# Mutating an antibody Fv against a HicA family toxin

The target was a HicA family addiction module toxin from the Terrabacteria group.

Target sequence: MRLAKAARVLAALERDGWIEVRRRGSHRILVKADVQRVFAYHDTVDLGRSKLVRVAKDFGYSLAELRRMV

Starting Fv: VH: EVQLVESGGGVVQPGRSLRLSCAASGFTINNYSMHWVRQAPGKGPEWVAVILRNVNFKHSADSVKGRFTISRDNSFNTLYLQMNSLGPEDTAVYYCAREDGGESPDGDTLALDFWGQGTLVTVSS VL: QSVLTQPPSVSGAPGQRVTISCTGSSSHFGDDSSLHWYQQLPGRAPKLLIFDYNKRPSGVPDRFSGSKSGTSASLAITGLQTEDEAYYYCQSQDIISFDSVFGGGTKVTVL

Predicted structure:
Amino acid sequence: MRLAKAARVLAALERDGWIEVRRRGSHRILVKADVQRVFAYHDTVDLGRSKLVRVAKDFGYSLAELRRMV
Amino acid sequence: EVQLVESGGGVVQPGRSLRLSCAASGFTINNYSMHWVRQAPGKGPEWVAVILRNVNFKHSADSVKGRFTISRDNSFNTLYLQMNSLGPEDTAVYYCAREDGGESPDGDTLALDFWGQGTLVTVSS
Amino acid sequence: QSVLTQPPSVSGAPGQRVTISCTGSSSHFGDDSSLHWYQQLPGRAPKLLIFDYNKRPSGVPDRFSGSKSGTSASLAITGLQTEDEAYYYCQSQDIISFDSVFGGGTKVTVL
């Protein structure tokens, strides 16, 4: 099972049009069009399969889509 | 120097519409989340609406939702508040305010660090 | 009735210490909130005084300080001066929902 760094996942979301509009602690508030979502991981955290599934669901991707973006 | 100047207030009859403007200078308005805050005579401030920096995402207080719309025009560096279906409860001084993004390593402060002088809206029959 | 409760007024003589409370529900004082204090002089717009519970912007004297305890925040003014006579408001802002609320305000009177 391959881990992904939170910073790389965040960068992938930003490449796909999510824009950070607020930052506080581990919370990054991202907006794409009229949709707002929270990315709640520190930059140095490694994300395994279950956390990647949660991020994909929160942001409206399949796990396969998210993995290809990272 | 940062400056915010509101205009467009006045006396209107209930049910009418009014558009407020807030001209910003000394900073690029799109780089900051911007707010409208109102203050009825003898009362404390009431938050009205925000438009977020860099995006066209808006959020407003339940008391004005569906009636008031915040917007900005980046080419004129100006914030707007469109107010429809005005009632006596909307009588207030309306301020625009800038949300500080901060330079803190821990993130944004979110405080309203600059305010305009306000424009008075009176809804009267 | 305000979501954030402040006493309507406090008073003190010059040189004294006064405190102003701001109380509300746990959601207004949690990790996903920020809380700020504003000073409003008569006929003027509010001005940021304290941000994020206890931090002072540049130019605000150190006799103004803030603190948090549970679902309560407090603004303290030490060495009270006549120019401190004003209204003081707390504000809680939700970082995630973007909702914001103000307290009803406290008039500080210098005797």
């Amino acid at each position: 099972m391959r881990l992904a760094k939170a910073a790389r996942v965040l960068a992938a979301l930003e490449r796909d049009g999510w824009i950070e509009v607020r930052r506080r602690g581990s919370h990054r508030i991202l907006v794409k069009a009229d949709v707002q979502r929270v990315f709640a991981y520190h930059d140095t955290v490694d994300l395994g399969r279950s956390k990647l599934v949660r991020v994909a669901k929160d942001f409206g991707y399949s796990l396969a889509e998210l993995r290809r973006m990272v | 120097e940062v400056q915010l100047v509101e205009s467009g207030g006045g006396v209107v009859q209930p049910g009418r519409s009014l558009r407020l403007s807030c001209a910003a200078s000394g900073f690029t308005i799109n780089n900051y989340s911007m707010h409208w805050v109102r203050q009825a005579p003898g009362k404390g401030p009431e938050w009205v609406a925000v438009i977020l920096r860099n995006v066209n995402f808006k959020h407003s207080a339940d008391s004005v939702k569906g009636r008031f719309t915040i917007s900005r025009d980046n080419s004129f560096n100006t914030l707007y508040l469109q107010m429809n279906s005005l009632g006596p409860e909307d009588t207030a001084v309306y301020y625009c305010a800038r949300e500080d993004g901060g330079e803190s390593p821990d993130g944004d402060t979110l405080a309203l660090d600059f305010w305009g002088q306000g424009t008075l809206v009176t809804v009267s029959s | 009735q305000s979501v954030l409760t402040q006493p309507p007024s406090v008073s003190g003589a010059p040189g004294q210490r006064v405190t102003i409370s701001c109380t509300g529900s746990s959601s207004h004082f949690g990790d996903d909130s920020s809380l700020h204090w504003y000073q409003q002089l008569p006929g003027r717009a509010p001005k940021l005084l304290i941000f994020d519970y206890n931090k002072r912007p540049s130019g605000v004297p150190d006799r103004f300080s803030g603190s948090k305890s549970g679902t309560s925040a407090s603004l303290a003014i030490t060495g009270l001066q006549t120019e401190d006579e004003a209204y003081y408001y707390c504000q809680s802002q939700d970082i995630i929902s973007f909702d914001s609320v103000f307290g009803g305000g406290t008039k500080v009177t210098v005797l």

The Fv sat mainly on the target's strands. CDR-H2 covered Ile19, Val21 and Val31, while CDR-H3, CDR-L2 and CDR-L3 gathered around Arg22, Arg23 and Arg24. Binder residues carry H: (heavy) or L: (light), target residues have no prefix, and numbering is sequential along each chain. All structures and binding changes here were computed, not measured at the bench.

## Trial 1: H:Leu52Arg, L:Asp52Trp, L:Phe98Asn

H:Leu52 rested on Val21, L:Asp52 formed a salt bridge with Arg24, and L:Phe98 lay against Arg22, Ile29 and Gln36. Replacing all three was predicted to be unfavorable for binding. No reliable pose emerged, though giving up an acid and two hydrophobic side chains plausibly hurt.

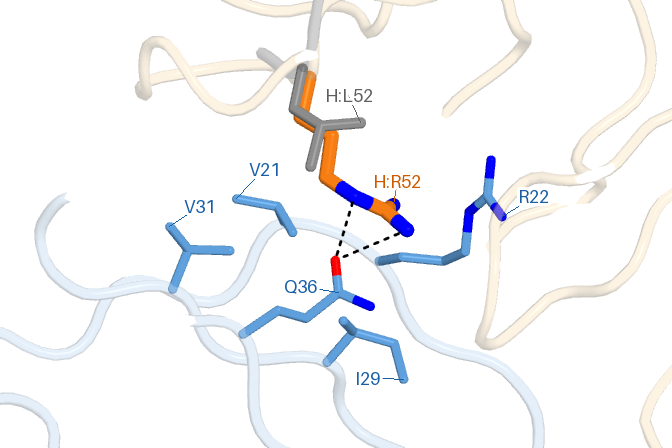
H:Leu52Arg near Val21, Val31 and Gln36, with the old side chain gray, the new one orange and target residues blue. The close-ups each come from a single predicted structure, whose polar contacts are dashed; the discussion ignores those that don't recur across predictions.

## Trial 2: H:Phe57Lys

H:Phe57 contacted Val31, Asp34 and Gln36. As far as predicted binding went, lysine was beneficial, and this variant became the current lead. It touched the same residues, while the H:Asp108 hydrogen bond to Arg24 and the L:Phe98 contact with Gln36 disappeared. The contacts do not explain the gain, although a positive charge may suit nearby Asp34.

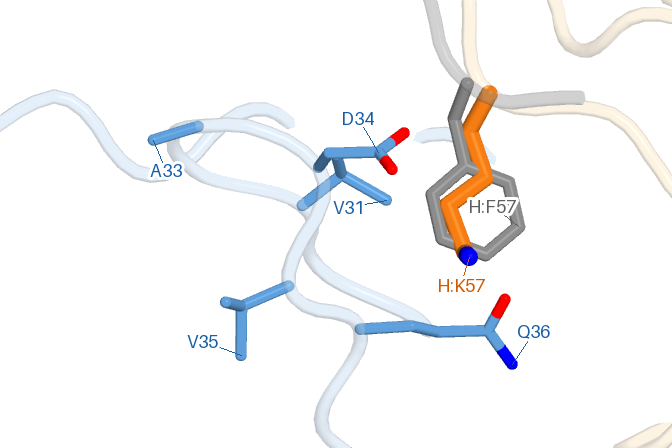
H:Phe57Lys beside Val31, Asp34 and Gln36.

## Trial 3: H:Leu52Trp

H:Leu52 still leaned on Val21. Relative to the current lead, tryptophan seemed in the model to strongly disfavor complex formation. It kept Val21 and hydrogen-bonded to Gln36, and H:Asn54 reached the Glu20 backbone, but L:Phe98 left Ile29. The indole may have been too bulky, despite its new bond.

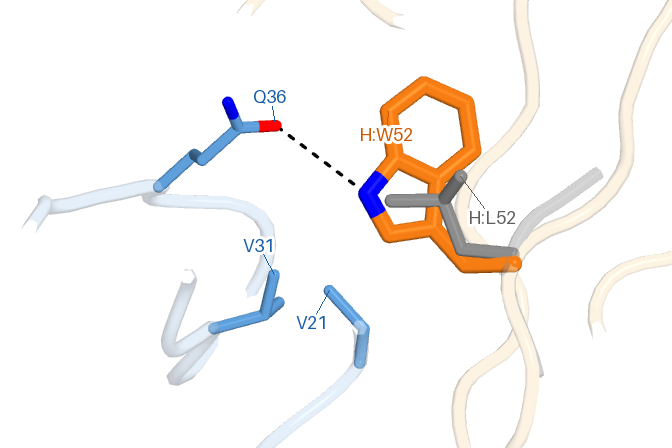
H:Leu52Trp with Val21, Val31 and Gln36.

## Trial 4: H:Ser33Arg, H:Leu110Ile, L:Ser34Tyr

H:Ser33 grazed Val21, H:Leu110 lay against Arg22, and L:Ser34 brushed Arg24. After these mutations, the Fv was expected to hold the target far more loosely than the current lead. It could not be placed with confidence; large residues replacing the serines may have crowded the interface.

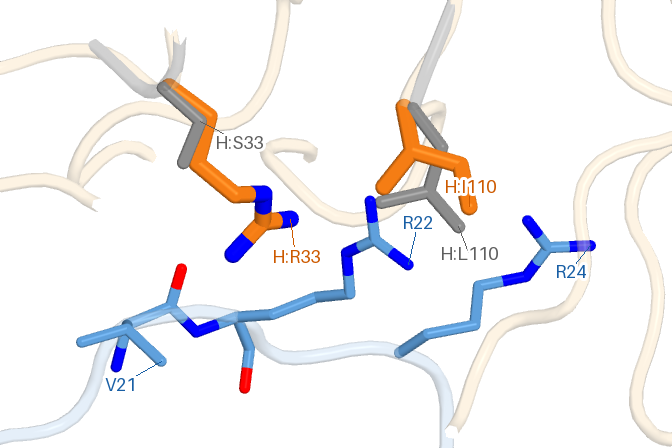
H:Ser33Arg and H:Leu110Ile, overlaid on the earlier pose, near Val21, Arg22 and Arg24.

## Trial 5: H:Gly107Tyr, L:Ser34Thr, L:Ile95Thr

H:Gly107 skimmed Arg23 and L:Ser34 skimmed Arg24, while L:Ile95 lay against Arg24 and hydrogen-bonded to Arg22 through its backbone. Carrying these mutations, the Fv was impaired in predicted binding. L:Thr95 kept both interactions, L:Thr34 settled against Arg24, and H:Tyr107 only grazed Arg23 and Arg24. These contacts offer no clear explanation.

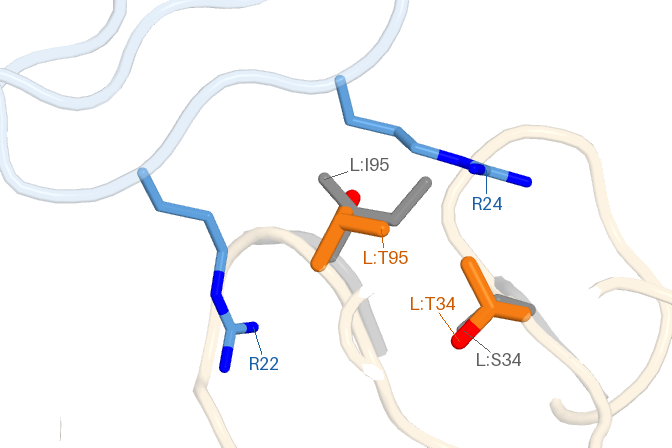
L:Ile95Thr and L:Ser34Thr near Arg22 and Arg24.

## Trial 6: L:Asp52Ser

L:Asp52 paired with Arg24. Serine here was computed to be highly unfavorable for binding. It made no lasting target contact, and H:Asp108 shifted toward Arg24 and Gly25, losing its hydrogen bonds to Arg23. The salt bridge probably both balanced the arginine's charge and helped keep CDR-H3 aligned with the strand.

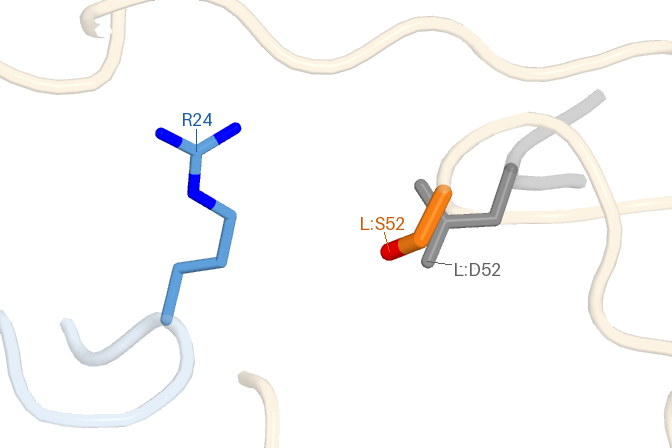
L:Asp52Ser beside Arg24.

## Trial 7: H:Asp106Gly, L:Ser34Ala, L:Ile95Leu

H:Asp106 now only brushed Arg23 and Gly25, L:Ser34 brushed Arg24, and L:Ile95 engaged Arg22 and Arg24. For modelled binding, the set was beneficial, and it became the current lead.

L:Leu95 kept the backbone bond and nestled among Arg22, Arg24, His27 and Ile29. H:Gly106 made no persistent contact, L:Ala34 still grazed Arg24, and H:Asp108 regained its bond to Arg24. Leucine, branching farther from the backbone, may fill this hollow better, though its contribution was not isolated.

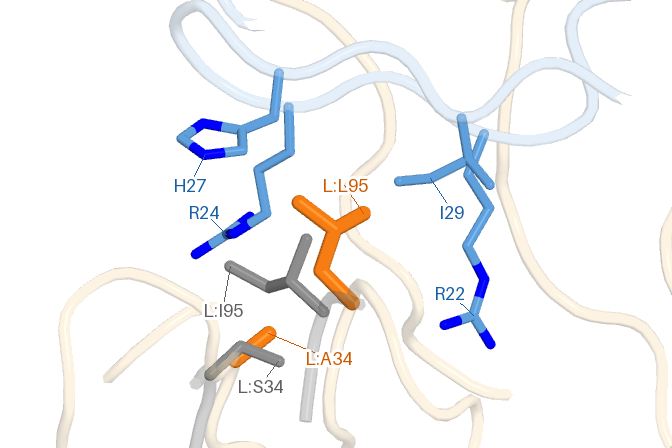
L:Ile95Leu and L:Ser34Ala with Arg22, Arg24, His27 and Ile29.

## Trial 8: H:Val55Phe, H:Leu110Tyr, L:Asp32Gln

H:Val55 covered Ile19, Val21 and Val31, H:Leu110 met Arg22 and Arg24, and L:Asp32 grazed His27. Against the current lead, these mutations were predicted to strongly disfavor the complex. The pose was too uncertain to read, but aromatic rings may have overfilled spaces that suited smaller aliphatic residues.

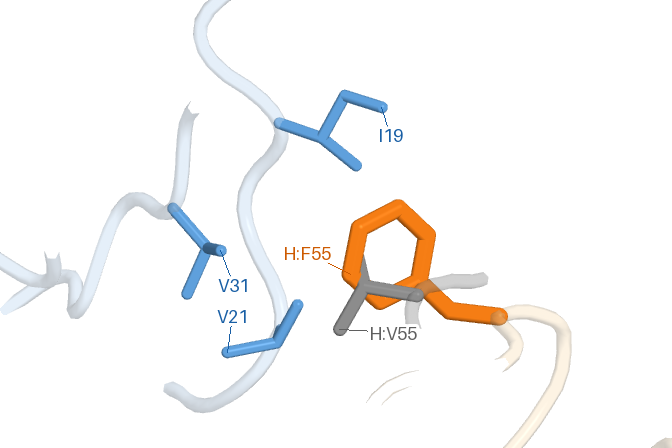
H:Val55Phe near Ile19, Val21 and Val31.

## Trial 9: H:Leu52Tyr, H:Gly102Asp, L:Asp94His

H:Leu52 touched Val21, H:Gly102 had no regular partner, and the L:Asp94 backbone bonded to Arg22. After these mutations, the Fv was expected to hold the target more tightly, making it the current lead.

H:Tyr52 spanned Val21 and Val31 and hydrogen-bonded to Gln36. L:His94 kept the backbone bond, H:Asp102 sat near the like-charged Glu20, and L:Phe98 left Ile29. Tyrosine may reach Gln36 without tryptophan's bulk, but the gain belongs to the three mutations together.

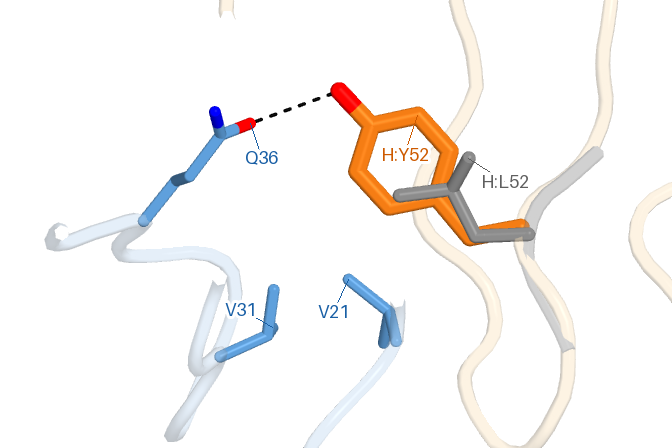
H:Leu52Tyr with Val21, Val31 and Gln36.

## Trial 10: H:Asp102Tyr, H:Gly106Gln, L:Phe98Glu

H:Asp102 lay near Glu20, H:Gly106 now skimmed Arg23, Arg24 and Gly25, and L:Phe98 rested on Arg22. With these replaced, the Fv was severely impaired in computed binding. H:Tyr102 found no partner, H:Gln106 made a backbone bond with Gly25, and L:Glu98 only brushed Arg22 and Gln36, forming no salt bridge. H:Tyr52 lost Val31 and Gln36, perhaps because the neighboring phenylalanine had supported it.

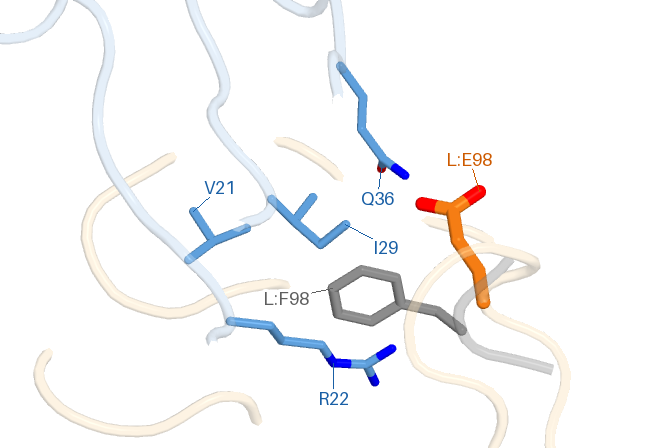
L:Phe98Glu near Val21, Arg22, Ile29 and Gln36.

## Trial 11: H:Ser33Leu, H:Arg53Tyr, H:Asp102Thr

H:Ser33 grazed Val21, H:Arg53 lay on Val21 and formed a salt bridge with Glu20, and H:Asp102 neighbored Glu20. The combination was predicted to be very unfavorable for binding. No trustworthy pose resulted; losing the charge pair and enlarging H:Ser33 are both plausible causes.

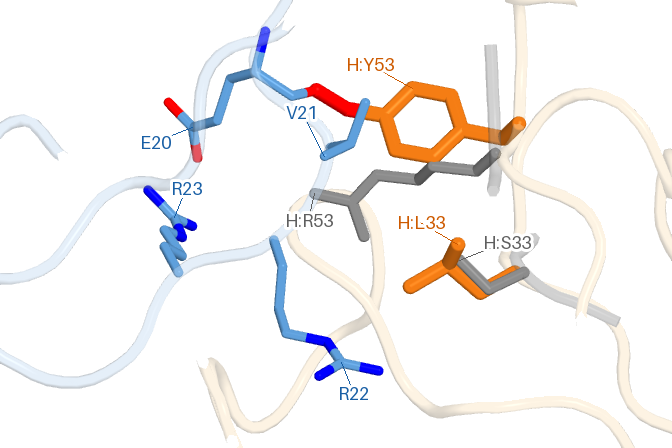
H:Arg53Tyr and H:Ser33Leu near Glu20, Val21, Arg22 and Arg23.

## Trial 12: H:Asn54Glu, H:Val55Ile, H:Asp108Gly

H:Asn54 brushed Ile19 and Glu20, and H:Val55 covered Ile19, Val21 and Val31. H:Asp108 lay against Arg22 and Arg23 and hydrogen-bonded to Arg23 and Arg24. Where predicted binding was concerned, the set was sharply detrimental. H:Glu54 met Ile19 and H:Ile55 kept valine's contacts, but H:Gly108 disengaged. Losing that anchor probably mattered, and another acid near Glu20 may have added repulsion.

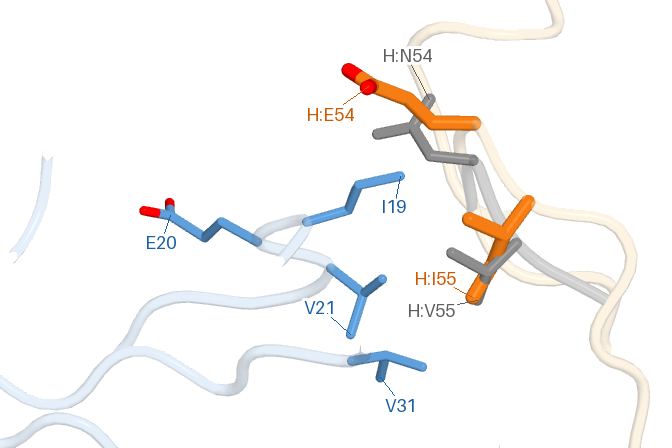
H:Val55Ile and H:Asn54Glu with Ile19, Glu20, Val21 and Val31.

## Trial 13: H:Gly106Ala, L:Ser33Asn, L:Leu95Lys

H:Gly106 skimmed Arg23 through Gly25, L:Ser33 grazed Arg24, and L:Leu95 sat among Arg22, Arg24, His27 and Ile29. Relative to the current lead, the mutations seemed in the model to heavily disfavor complex formation. There was no dependable pose, but lysine between two arginines would likely be repelled.

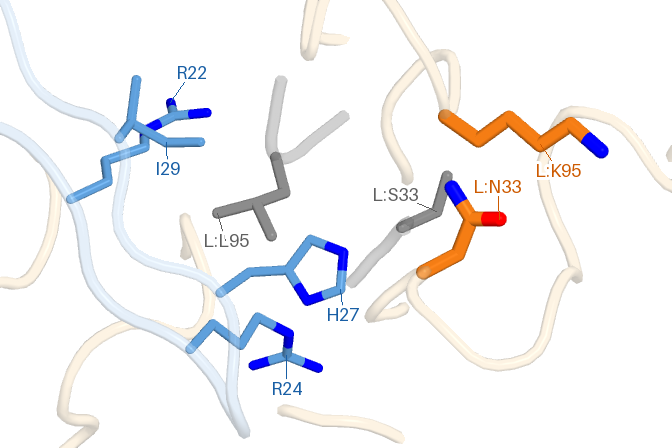
L:Leu95Lys and L:Ser33Asn, overlaid on the earlier pose, near Arg22, Arg24, His27 and Ile29.

## Trial 14: L:Phe98Gly

L:Phe98 rested on Arg22. With glycine there, the Fv was expected to hold the target more loosely than the current lead. Glycine scarcely reached Arg22, and H:Tyr52 moved toward that arginine, leaving Val31 and Gln36. The same shift accompanied L:Glu98, suggesting that the phenyl ring both covers Arg22 and braces the tyrosine.

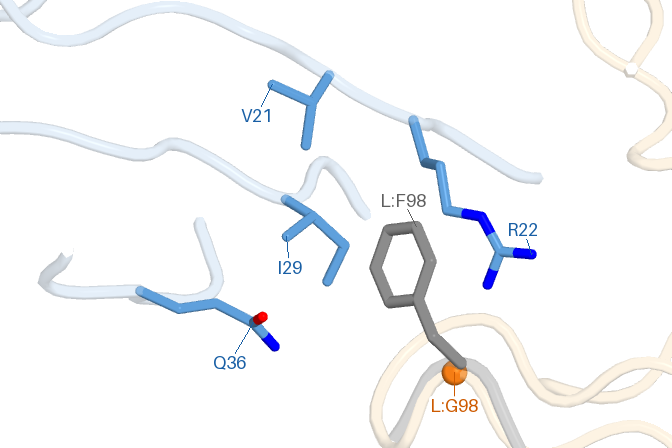
L:Phe98Gly near Val21, Arg22, Ile29 and Gln36.

## Trial 15: H:Val55Phe, H:Asp108Gln, L:Leu95Tyr

H:Val55 covered Ile19, Val21 and Val31, H:Asp108 gripped Arg22 through Arg24, and L:Leu95 filled the hollow beside His27 and Ile29. Carrying these mutations, the Fv was greatly impaired in predicted binding.

L:Tyr95 added hydrogen bonds to the His27 and Arg28 backbone. However, H:Phe55 traded Val21 for Ala33, H:Gln108 lost the Arg24 bond, and H:Lys57 lost its packing against Val31 and Asp34. Crowding in CDR-H2 and the missing negative charge may have outweighed the new bonds.

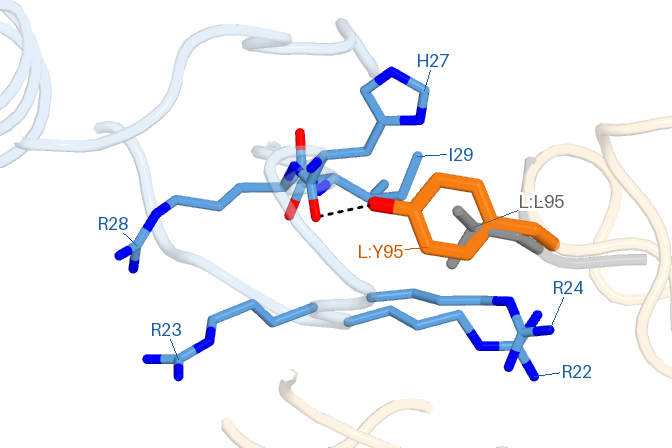
L:Leu95Tyr with Arg22, Arg24, His27, Arg28 and Ile29.

## The final design

The best design came from trial 9, with a confidently modelled interface and far better predicted binding than the start. It carried H:Leu52Tyr, H:Phe57Lys, H:Gly102Asp, H:Asp106Gly, L:Ser34Ala, L:Asp94His and L:Ile95Leu.

Final Fv: VH: EVQLVESGGGVVQPGRSLRLSCAASGFTINNYSMHWVRQAPGKGPEWVAVIYRNVNKKHSADSVKGRFTISRDNSFNTLYLQMNSLGPEDTAVYYCAREDGDESPGGDTLALDFWGQGTLVTVSS VL: QSVLTQPPSVSGAPGQRVTISCTGSSSHFGDDSALHWYQQLPGRAPKLLIFDYNKRPSGVPDRFSGSKSGTSASLAITGLQTEDEAYYYCQSQHLISFDSVFGGGTKVTVL

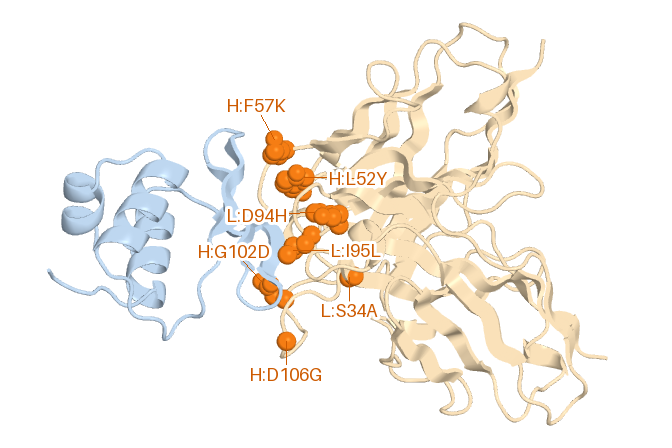
The final complex, with the target pale blue, the binder pale orange and mutated side chains as orange spheres.

## What this target wants

Around Arg22 to Arg24, the predictions favor acids combined with hydrophobic cover. L:Asp52 and H:Glu99 supplied salt bridges, H:Asp108 and the CDR-L3 backbone supplied hydrogen bonds, and L:Leu95, L:Phe98 and H:Leu110 lay against the arginines. Across Ile19, Val21 and Val31, they favor compact H:Val55 beside H:Tyr52, whose hydroxyl can reach Gln36. At the acidic edges, they favor H:Arg53 by Glu20 and H:Lys57 by Asp34.

Single mutations argue against tryptophan at H:52 and against stripping away L:Asp52 or L:Phe98. More tentatively, since the evidence came from combinations, the predictions discourage bulky residues at H:33 and H:55, positive charge at L:95, and replacing H:Arg53 or H:Asp108.